Designing a nanobody against an FeS cluster biogenesis protein domain

The target is an FeS cluster biogenesis domain-containing protein from Paenibacillus, and the binder is a nanobody. Residues are numbered sequentially along each chain.

Target sequence: MAERVLVKHAVAGRMLLDTSREAGVTYEVSRSGRGDQTVIELRGVTPEIGAAVMSLREELNLFLFEEPEQGDTIKHWFYVNSGDKVHYEENGGVLRISAAGEIVYNPKDYWD

Starting nanobody: EVQLVESGGGLVQAGGSLRLSCVASGISIRNHPLAWYRQPPGNERDWVATILLDFTRYADSVKGRFTVSRDNAKNTLYLQMNSLEPEDTATYYCWDEDVEIWGQGTLVTVSS

Here is the predicted structure of the unmutated complex.
């Protein structure tokens, strides 16, 4: 299974981080039992990208792509409504984002 | 050829209403995150509303006055704008997050 994470600025739609284009960035998703608090943690994020994310932190969208061996790509849309849920630590390049919500969907078109 | 085409813009007095349409061709939009953005004269493009399946999100400045919706049979995204204010004057654009394309925009002018 191949996976990819994008961090975008919701207002401008700008790409701030694409893990497929940043070698050495890893991520982890931690979900609480009720699903009302999901934390996405990325490691190895450069200071330049970390600064860009922090300057725009009030309005972020995150997308996670799951590409299974069989079947369609599954996309997770996480959104962030508060900048106090976004933290960046230069030591280790750790970007931590607490999502306000998550929608899981299949972007493939269905004509029937 | 994938295209998004906005229409429905025009001149309207404050307190009035308009309905914008965004017709997609070359793709089905039924499972895509779709958004409306607007660009006021001399300013950057601002996020207005997003819809994915039946889930909607709105910018605080338009909440309660604007409604985003879609008609999958017509492959069309709508923005119903009520109680318009001069500050709503902008070129309105539709955006498909999954194919990352913009429409050409439709101008809305709200006079006092």
């Amino acid at each position: 299974m191949a996976e990819r994470v994008l961090v975008k600025h919701a207002v401008a739609g700008r790409m701030l981080l694409d893990t497929s284009r940043e070698a050495g960035v890893t991520y982890e998703v931690s979900r609480s039992g009720r699903g009302d608090q999901t934390v996405i943690e990325l490691r190895g994020v450069t200071p330049e990208i970390g600064a860009a994310v922090m300057s725009l932190r009030e309005e972020l969208n995150l997308f996670l792509f799951e590409e299974p061996e069989q079947g369609d790509t599954i996309k997770h849309w996480f959104y962030v409504n508060s900048g106090d849920k976004v933290h960046y630590e230069e030591n280790g390049g750790v970007l931590r984002i607490s999502a306000a919500g998550e929608i899981v969907y299949n972007p493939k078109d269905y004509w029937d | 050829e994938v295209q998004l085409v906005e229409s429905g813009g025009g001149l309207v007095q404050a307190g009035g209403s308009l309905r914008l349409s965004c017709v997609a061709s070359g793709i089905s939009i039924r499972n895509h995150p779709l958004a409306w953005y607007r660009q006021p004269p001399g300013n950057e493009r601002d996020w207005v509303a997003t819809i994915l399946l039946d889930f909607t999100r709105y910018a605080d400045s338009v909440k309660g006055r604007f409604t985003v919706s879609r008609d999958n049979a017509k492959n069309t995204l709508y923005l119903q704008m009520n109680s318009l204010e001069p500050e709503d004057t902008a070129t309105y654009y539709c955006w498909d997050e999954d194919v990352e394309i913009w429409g050409q925009g439709t101008l809305v002018t709200v006079s006092s």

Every structure and outcome described here is computed by a model, and none has been measured in the laboratory.

The first step is P to G at position 33, in CDR1, the first of the nanobody's three variable loops. In the starting design, which serves as the first template, P33 packs against the target's Y105. The mutant scores far above the template and replaces it. G33 has no side chain and only grazes Y105, so the gain doesn't come from a new contact here. Relief of crowding or of proline's stiffness is a possible reason.

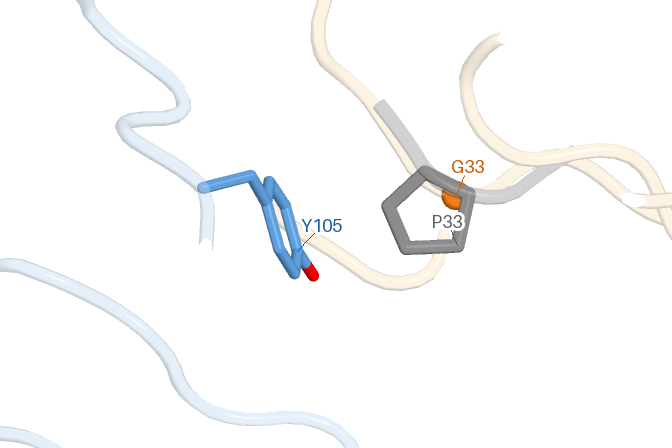
Close-up of P33G beside the target's Y105, with the old side chain gray, the new one orange and the target blue. The close-ups each come from a single predicted structure, whose polar contacts are dashed; the discussion ignores those that don't recur across predictions.

The next step combines S to L at position 28 in CDR1, R to H at position 57 in CDR2 and D to L at position 98 in CDR3. In the template, S28 lies against the target's Y110 and R57 forms a salt bridge with its E59. D98 pairs with K75, hydrogen-bonds to Y105 and packs on Y105 and P107. The triple mutant scores far below the template, which stays, and the model no longer places the binder with confidence. Leucine at 98 cannot pair with K75, a plausible cause, but the three changes are not separated.

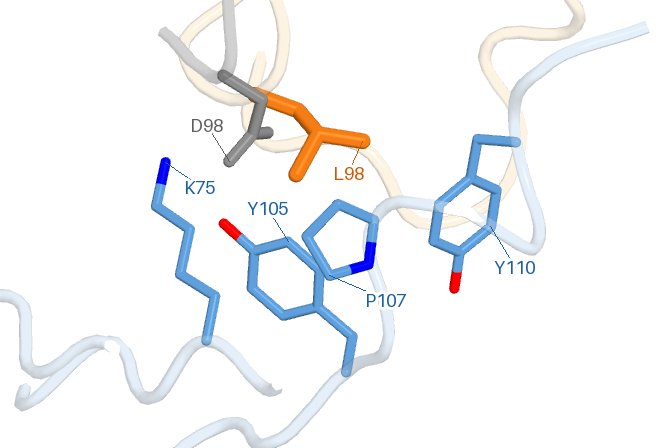
Close-up of D98L with the target's K75, Y105, P107 and Y110.

Two mutations come next: R to H at position 30 in CDR1 and T to M at position 50 in CDR2. R30 packs on the target's Y110, and T50 on its W77. Computed binding goes down, plainly but not drastically, and the template is kept. M50 still packs on W77, while H30 makes only light contact with D109 and W111. The weaker contact at 30 may contribute, though the pair was not split.

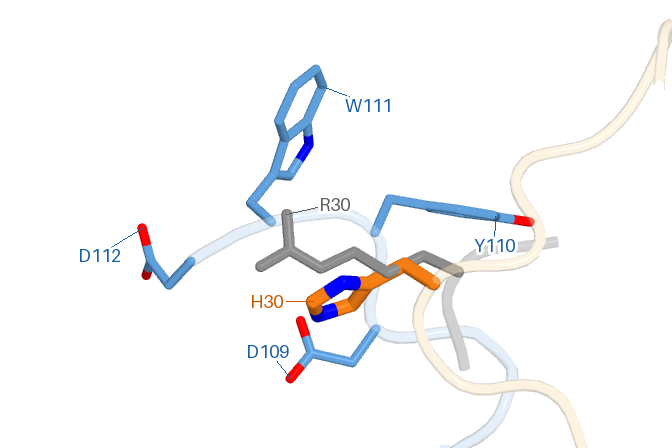
Close-up of R30H with the target's D109, Y110, W111 and D112.

Now a single mutation, N to K at position 31 in CDR1. The side chain of N31 hydrogen-bonds to the backbone of the target's N106 and D109, and it packs on P107. With lysine the design falls far below the template and is dropped, its binding pose now uncertain. Losing asparagine's hydrogen bonds may be the cost, at least with glycine at 33.

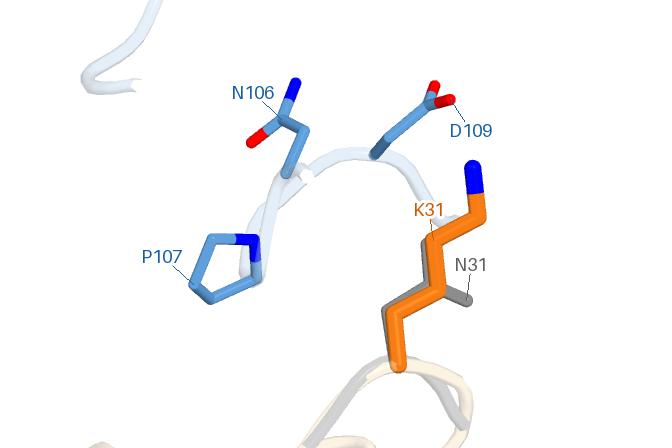
Close-up of N31K, laid onto the earlier design's pose, with the target's N106, P107 and D109.

One position along in CDR1, H to N at position 32 is tried alone. H32 packs on the target's P107, and its side chain hydrogen-bonds to that residue's backbone. The mutant scores far below the template, which remains in place, and no dependable pose emerges. Asparagine is also polar but smaller and lacks the ring, so reduced packing on P107 is a likely reason.

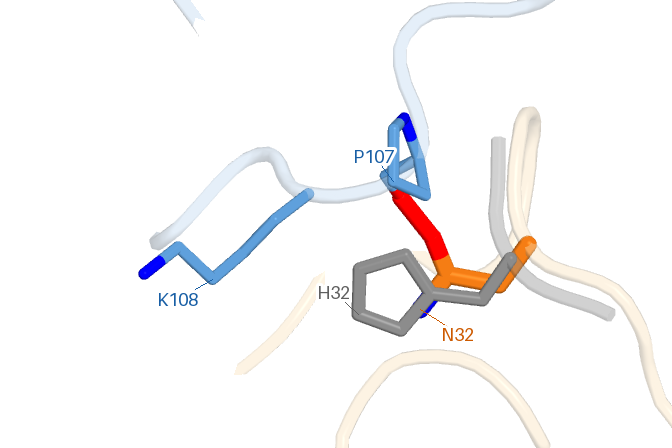
Close-up of H32N with the target's P107 and K108.

This step joins S to L at position 28, G to A at position 33 and E to K at position 97 in CDR3. S28 packs on the target's Y110, and G33 sits lightly against Y105. E97 forms a salt bridge with K8 and packs on F63. Computed binding goes far down, the pose is lost, and the template is unchanged. K97 would set a positive charge near the positive K8, which probably hurts, but the other two mutations may share the blame.

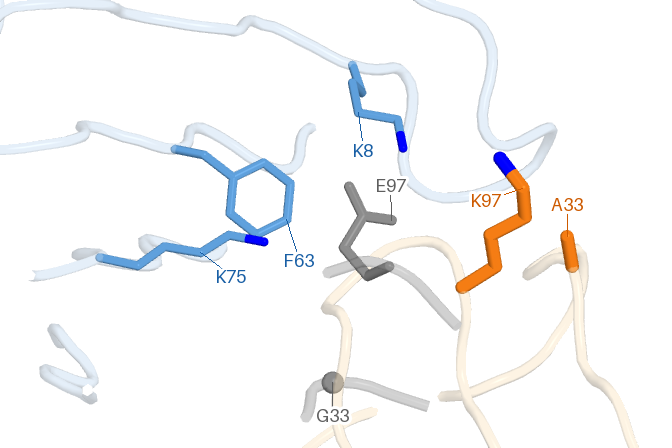
Close-up of E97K and G33A with the target's K8, F63 and K75.

Position 52, in CDR2, changes from L to I. L52 packs on three target residues, W77, I103 and Y105. The isoleucine version scores below the template and is set aside. I52 touches the same three residues. Nearby, L53 gains packing on Y105 and R57 on W77, while N31 loses its hydrogen bond to the backbone of N106. That loss might matter, but the contacts give no firm explanation.

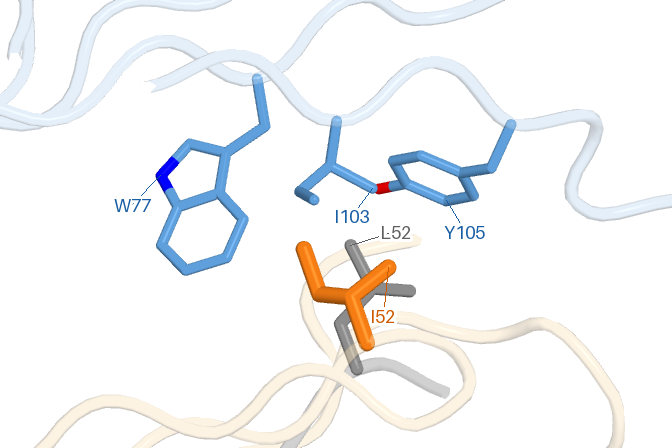
Close-up of L52I with the target's W77, I103 and Y105.

The same leucine, with the same three contacts, is now changed from L to V at position 52. This mutant scores above the template and becomes the new one. V52 still packs on W77, I103 and Y105, L53 again gains Y105, and N31 again loses its bond to N106. These contacts almost match those of isoleucine, so they don't explain why the two outcomes differ.

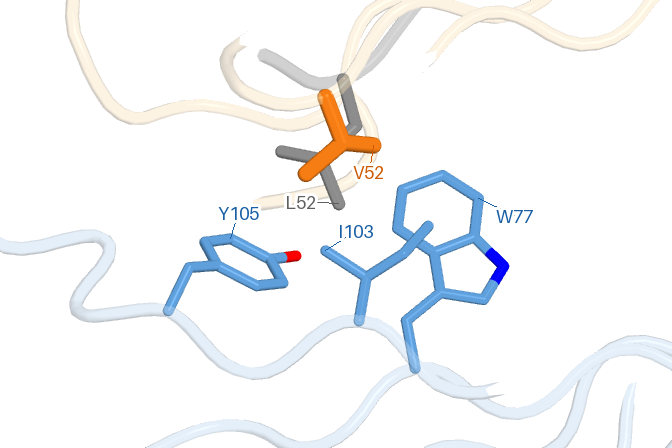
Close-up of L52V with the target's W77, I103 and Y105.

Three mutations follow: S to N at position 28, N to H at position 31 and R to K at position 57. S28 hydrogen-bonds through its backbone to the target's D109 and through its side chain to the backbone of Y110, and also packs on Y110. N31 now makes only slight contacts from Y105 to Y110, and R57 packs on Y79. The result is far below the template, which stands, and the pose can't be trusted. All three side chains change in size or shape, and nothing here shows which change matters.

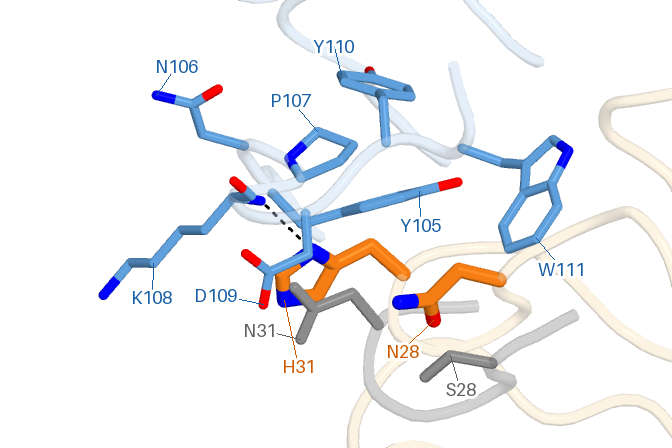
Close-up of N31H and S28N with target residues Y105 to Y110 and W111.

L to F at position 53, in CDR2, is tested by itself. L53 packs on the target's Y105. Computed binding drops far, no confident placement is found, and the template holds. Phenylalanine is also greasy but bulkier, so a lack of room is a reasonable guess.

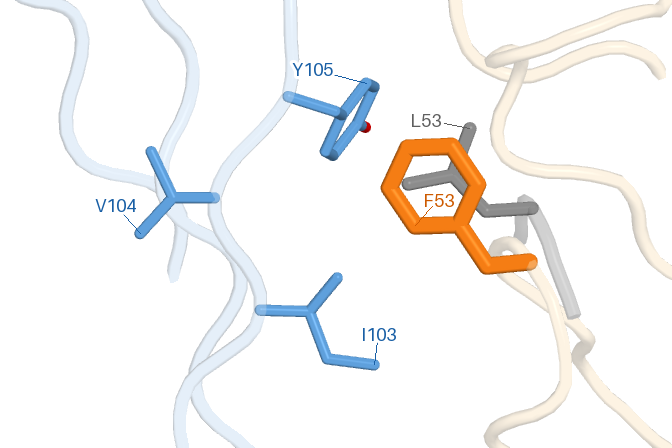
Close-up of L53F with the target's I103, V104 and Y105.

Next come G to F at position 33, V to A at position 52 and F to V at position 55, also in CDR2. G33 lightly meets the target's W77 and Y105, V52 packs on W77, I103 and Y105, and F55 packs on I103. The combination lands far below the template and is not carried forward, with its pose unresolved. Alanine and valine offer less greasy surface than the residues they replace, which may weaken the packing, but no single mutation can be held responsible.

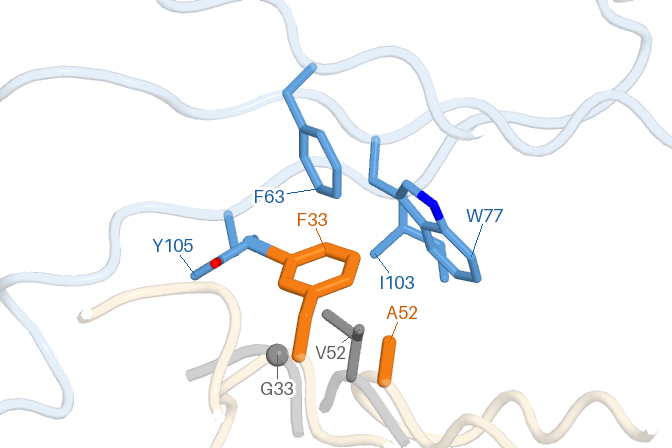
Close-up of V52A and G33F with the target's F63, W77, I103 and Y105.

The following step makes R to N at position 30, N to Y at position 31 and D to E at position 98. R30 now forms a salt bridge with the target's D112, and N31 has only loose contacts. D98 keeps its salt bridge with K75, its hydrogen bond to Y105 and its packing on Y105 and P107. The triple mutant scores far below the template, which is retained, and the model loses the pose. Asparagine at 30 carries no charge to pair with D112, while glutamate at 98 keeps its charge but is longer. Either could matter, as could the bulky tyrosine.

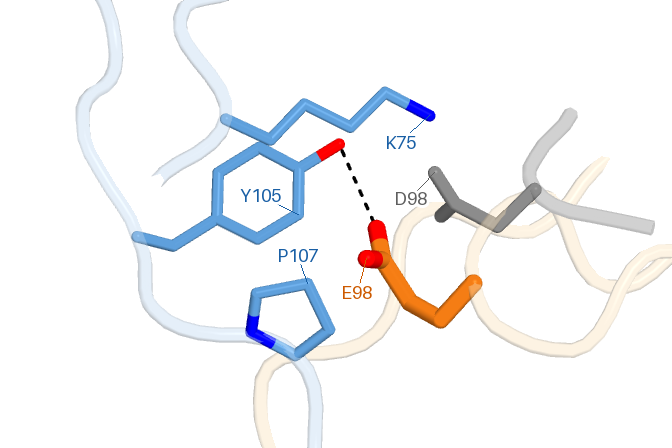
Close-up of D98E with the target's K75, Y105 and P107.

Position 97 is now changed alone, from E to T. E97 forms a salt bridge with the target's K8 and packs on F63 and W77. The mutant falls far below the template and is discarded, with no reliable pose. Threonine is uncharged, so losing the pairing with K8 is the likely reason.

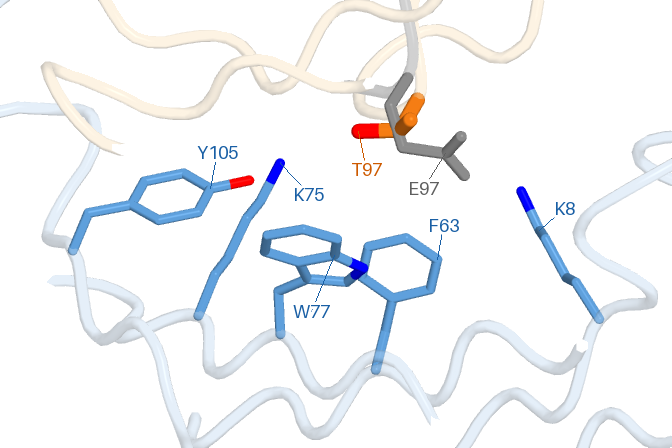
Close-up of E97T with the target's K8, F63, K75, W77 and Y105.

R to K at position 57 is also tried on its own. R57 packs on the target's Y79. Computed binding goes far down, and the template stays. Here the model does give a pose: K57 only brushes V80, R30 loses its salt bridge with D112, and E97 loses W77, though L53 gains I103 and F55 gains Y79. Both residues are positive, so charge alone is not enough. Arginine's broader, flatter end probably suits the tyrosine better.

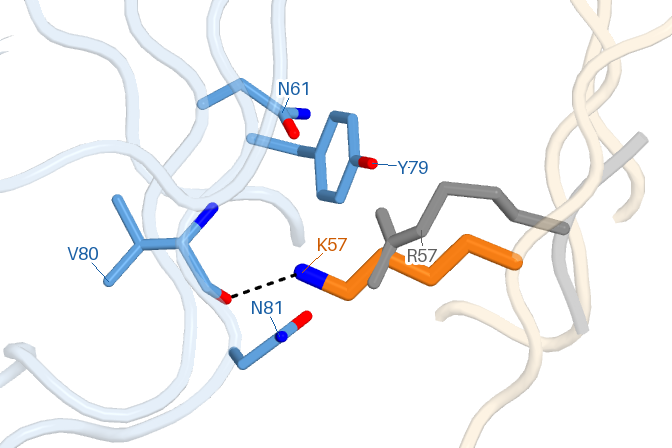
Close-up of R57K with the target's N61, Y79, V80 and N81.

This step brings together N to K at position 31, G to F at position 33 and V to L at position 52. N31 and G33 make only light contacts, while V52 packs on the target's W77, I103 and Y105. The triple mutant scores above the template and takes its place. F33 now packs on F63 and W77, L52 keeps all three of its partners, and K31 stays loosely placed near D109. F55 gains W77 and E97 gains packing on K8, while T50 and E97 lose W77 and L53 loses Y105. The new aromatic packing at 33 is a plausible source of the gain, though the mutations arrive together.

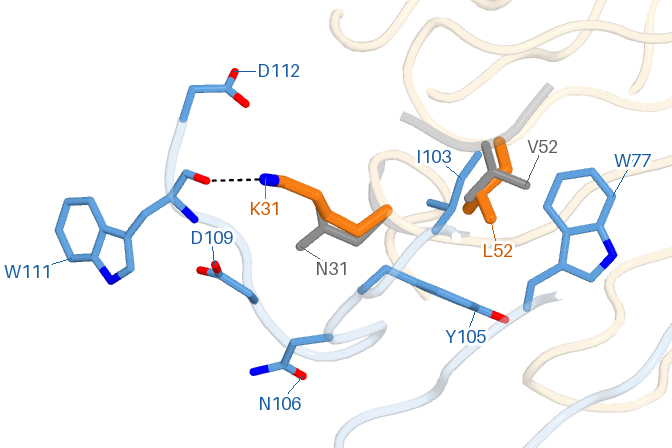
Close-up of N31K and V52L with the target's W77, I103, Y105, N106, D109, W111 and D112.

Two CDR2 positions change next, T to A at position 50 and L to F at position 52. T50 only skims the target's W77, and L52 packs on W77, I103 and Y105. The outcome is far below the template, which persists, and the pose is no longer confident. Phenylalanine may be too large for the space leucine fills, but the alanine is not ruled out.

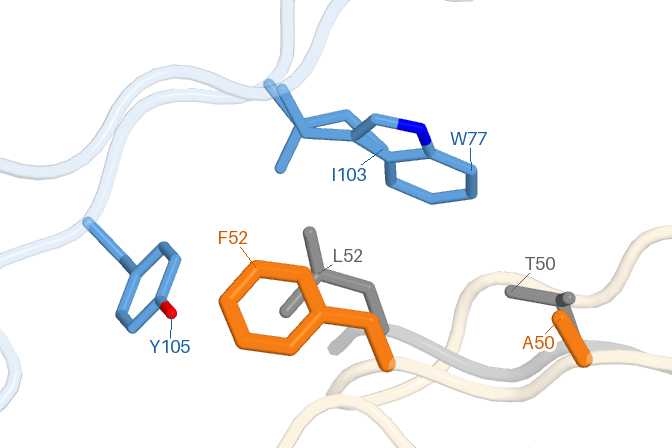
Close-up of L52F and T50A with the target's W77, I103 and Y105.

K to I at position 31, R to I at position 57 and D to S at position 98 are combined. K31 has light contacts around the target's P107 and D109. R57 hydrogen-bonds to Y79 and packs on it, and D98 keeps its contacts with K75, Y105 and P107. Computed binding falls far, the pose dissolves, and the template is kept. Each mutation removes a charge, which likely hurts, but their shares are unknown.

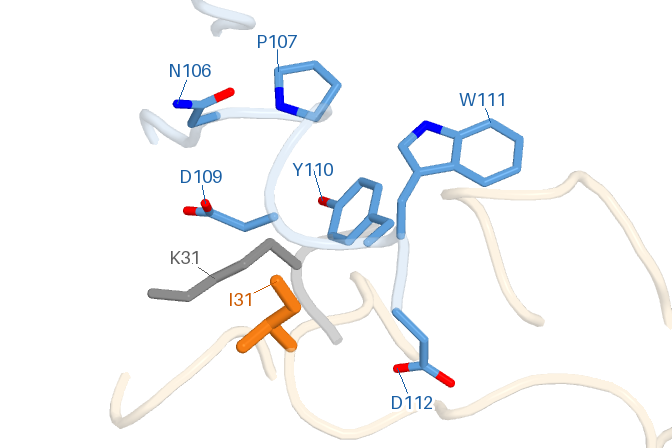
Close-up of K31I with the target's N106, P107, D109, Y110, W111 and D112.

The step after that pairs S to L at position 28 with F to Y at position 33. S28 has no steady contact with the target in this template, and F33 packs on F63 and W77. The double mutant scores above the template and replaces it. L28 packs on D109, Y110 and W111, while Y33 keeps F63 and W77 and adds a hydrogen bond to N61. Both sets of new contacts could help, and they are not separated.

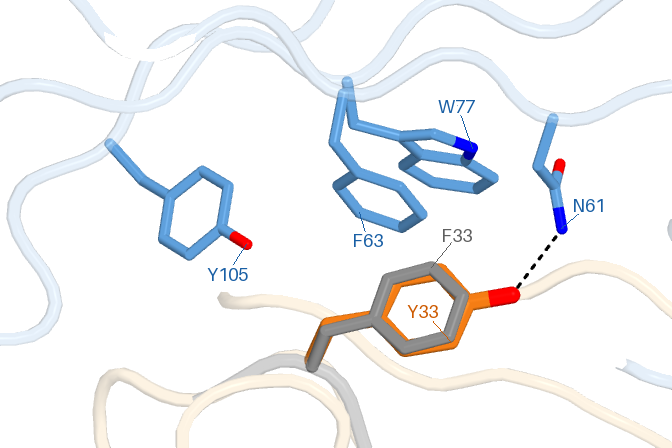
Close-up of F33Y with the target's N61, F63, W77 and Y105.

That design is the best overall, and it scores far above the start. It differs from the starting nanobody at three positions, S28L, N31K and P33Y, with leucine back at 52.

Final nanobody: EVQLVESGGGLVQAGGSLRLSCVASGILIRKHYLAWYRQPPGNERDWVATILLDFTRYADSVKGRFTVSRDNAKNTLYLQMNSLEPEDTATYYCWDEDVEIWGQGTLVTVSS

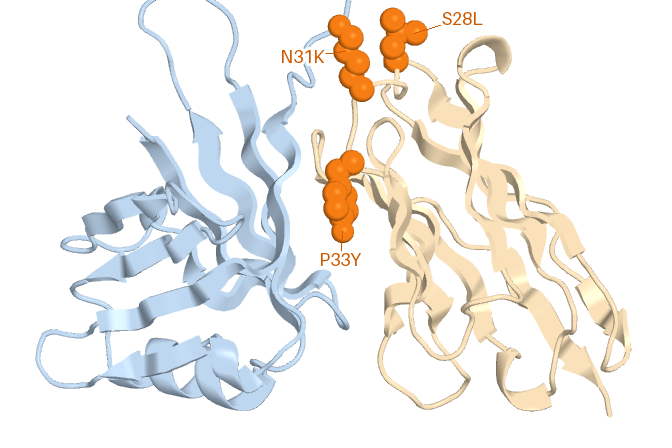
The whole final complex, with the target pale blue, the binder pale orange and the side chains that differ from the start shown as orange spheres.

What does this target want from a binder? The predictions favor a greasy center framed by matched charges. At 33, proline is the poorest starting point: glycine scores better alone, and an aromatic residue does well in later combinations, packing on the target's F63 and W77. At 52, a mid-sized greasy residue suits W77, I103 and Y105. Leucine and valine both appear in winning designs, isoleucine scores lower, and alanine and phenylalanine appear only in failed combinations. Leucine at 53 is better left alone than enlarged to phenylalanine.

The charged positions allow less freedom. E97 should stay acidic to face K8, and R57 should stay arginine against Y79, since even lysine fails there. D98 faces K75, and all three designs that change it do badly, always with other mutations present. H32 is best kept on P107.

Positions 28 and 31 depend on their surroundings. Leucine at 28 and lysine at 31 each appear in failures before they appear in gains, so a residue rejected in one template may deserve another trial after its neighbors change. What the predictions advise against is removing or reversing the charges that face K8 and K75, or trimming the greasy contacts around W77 and I103.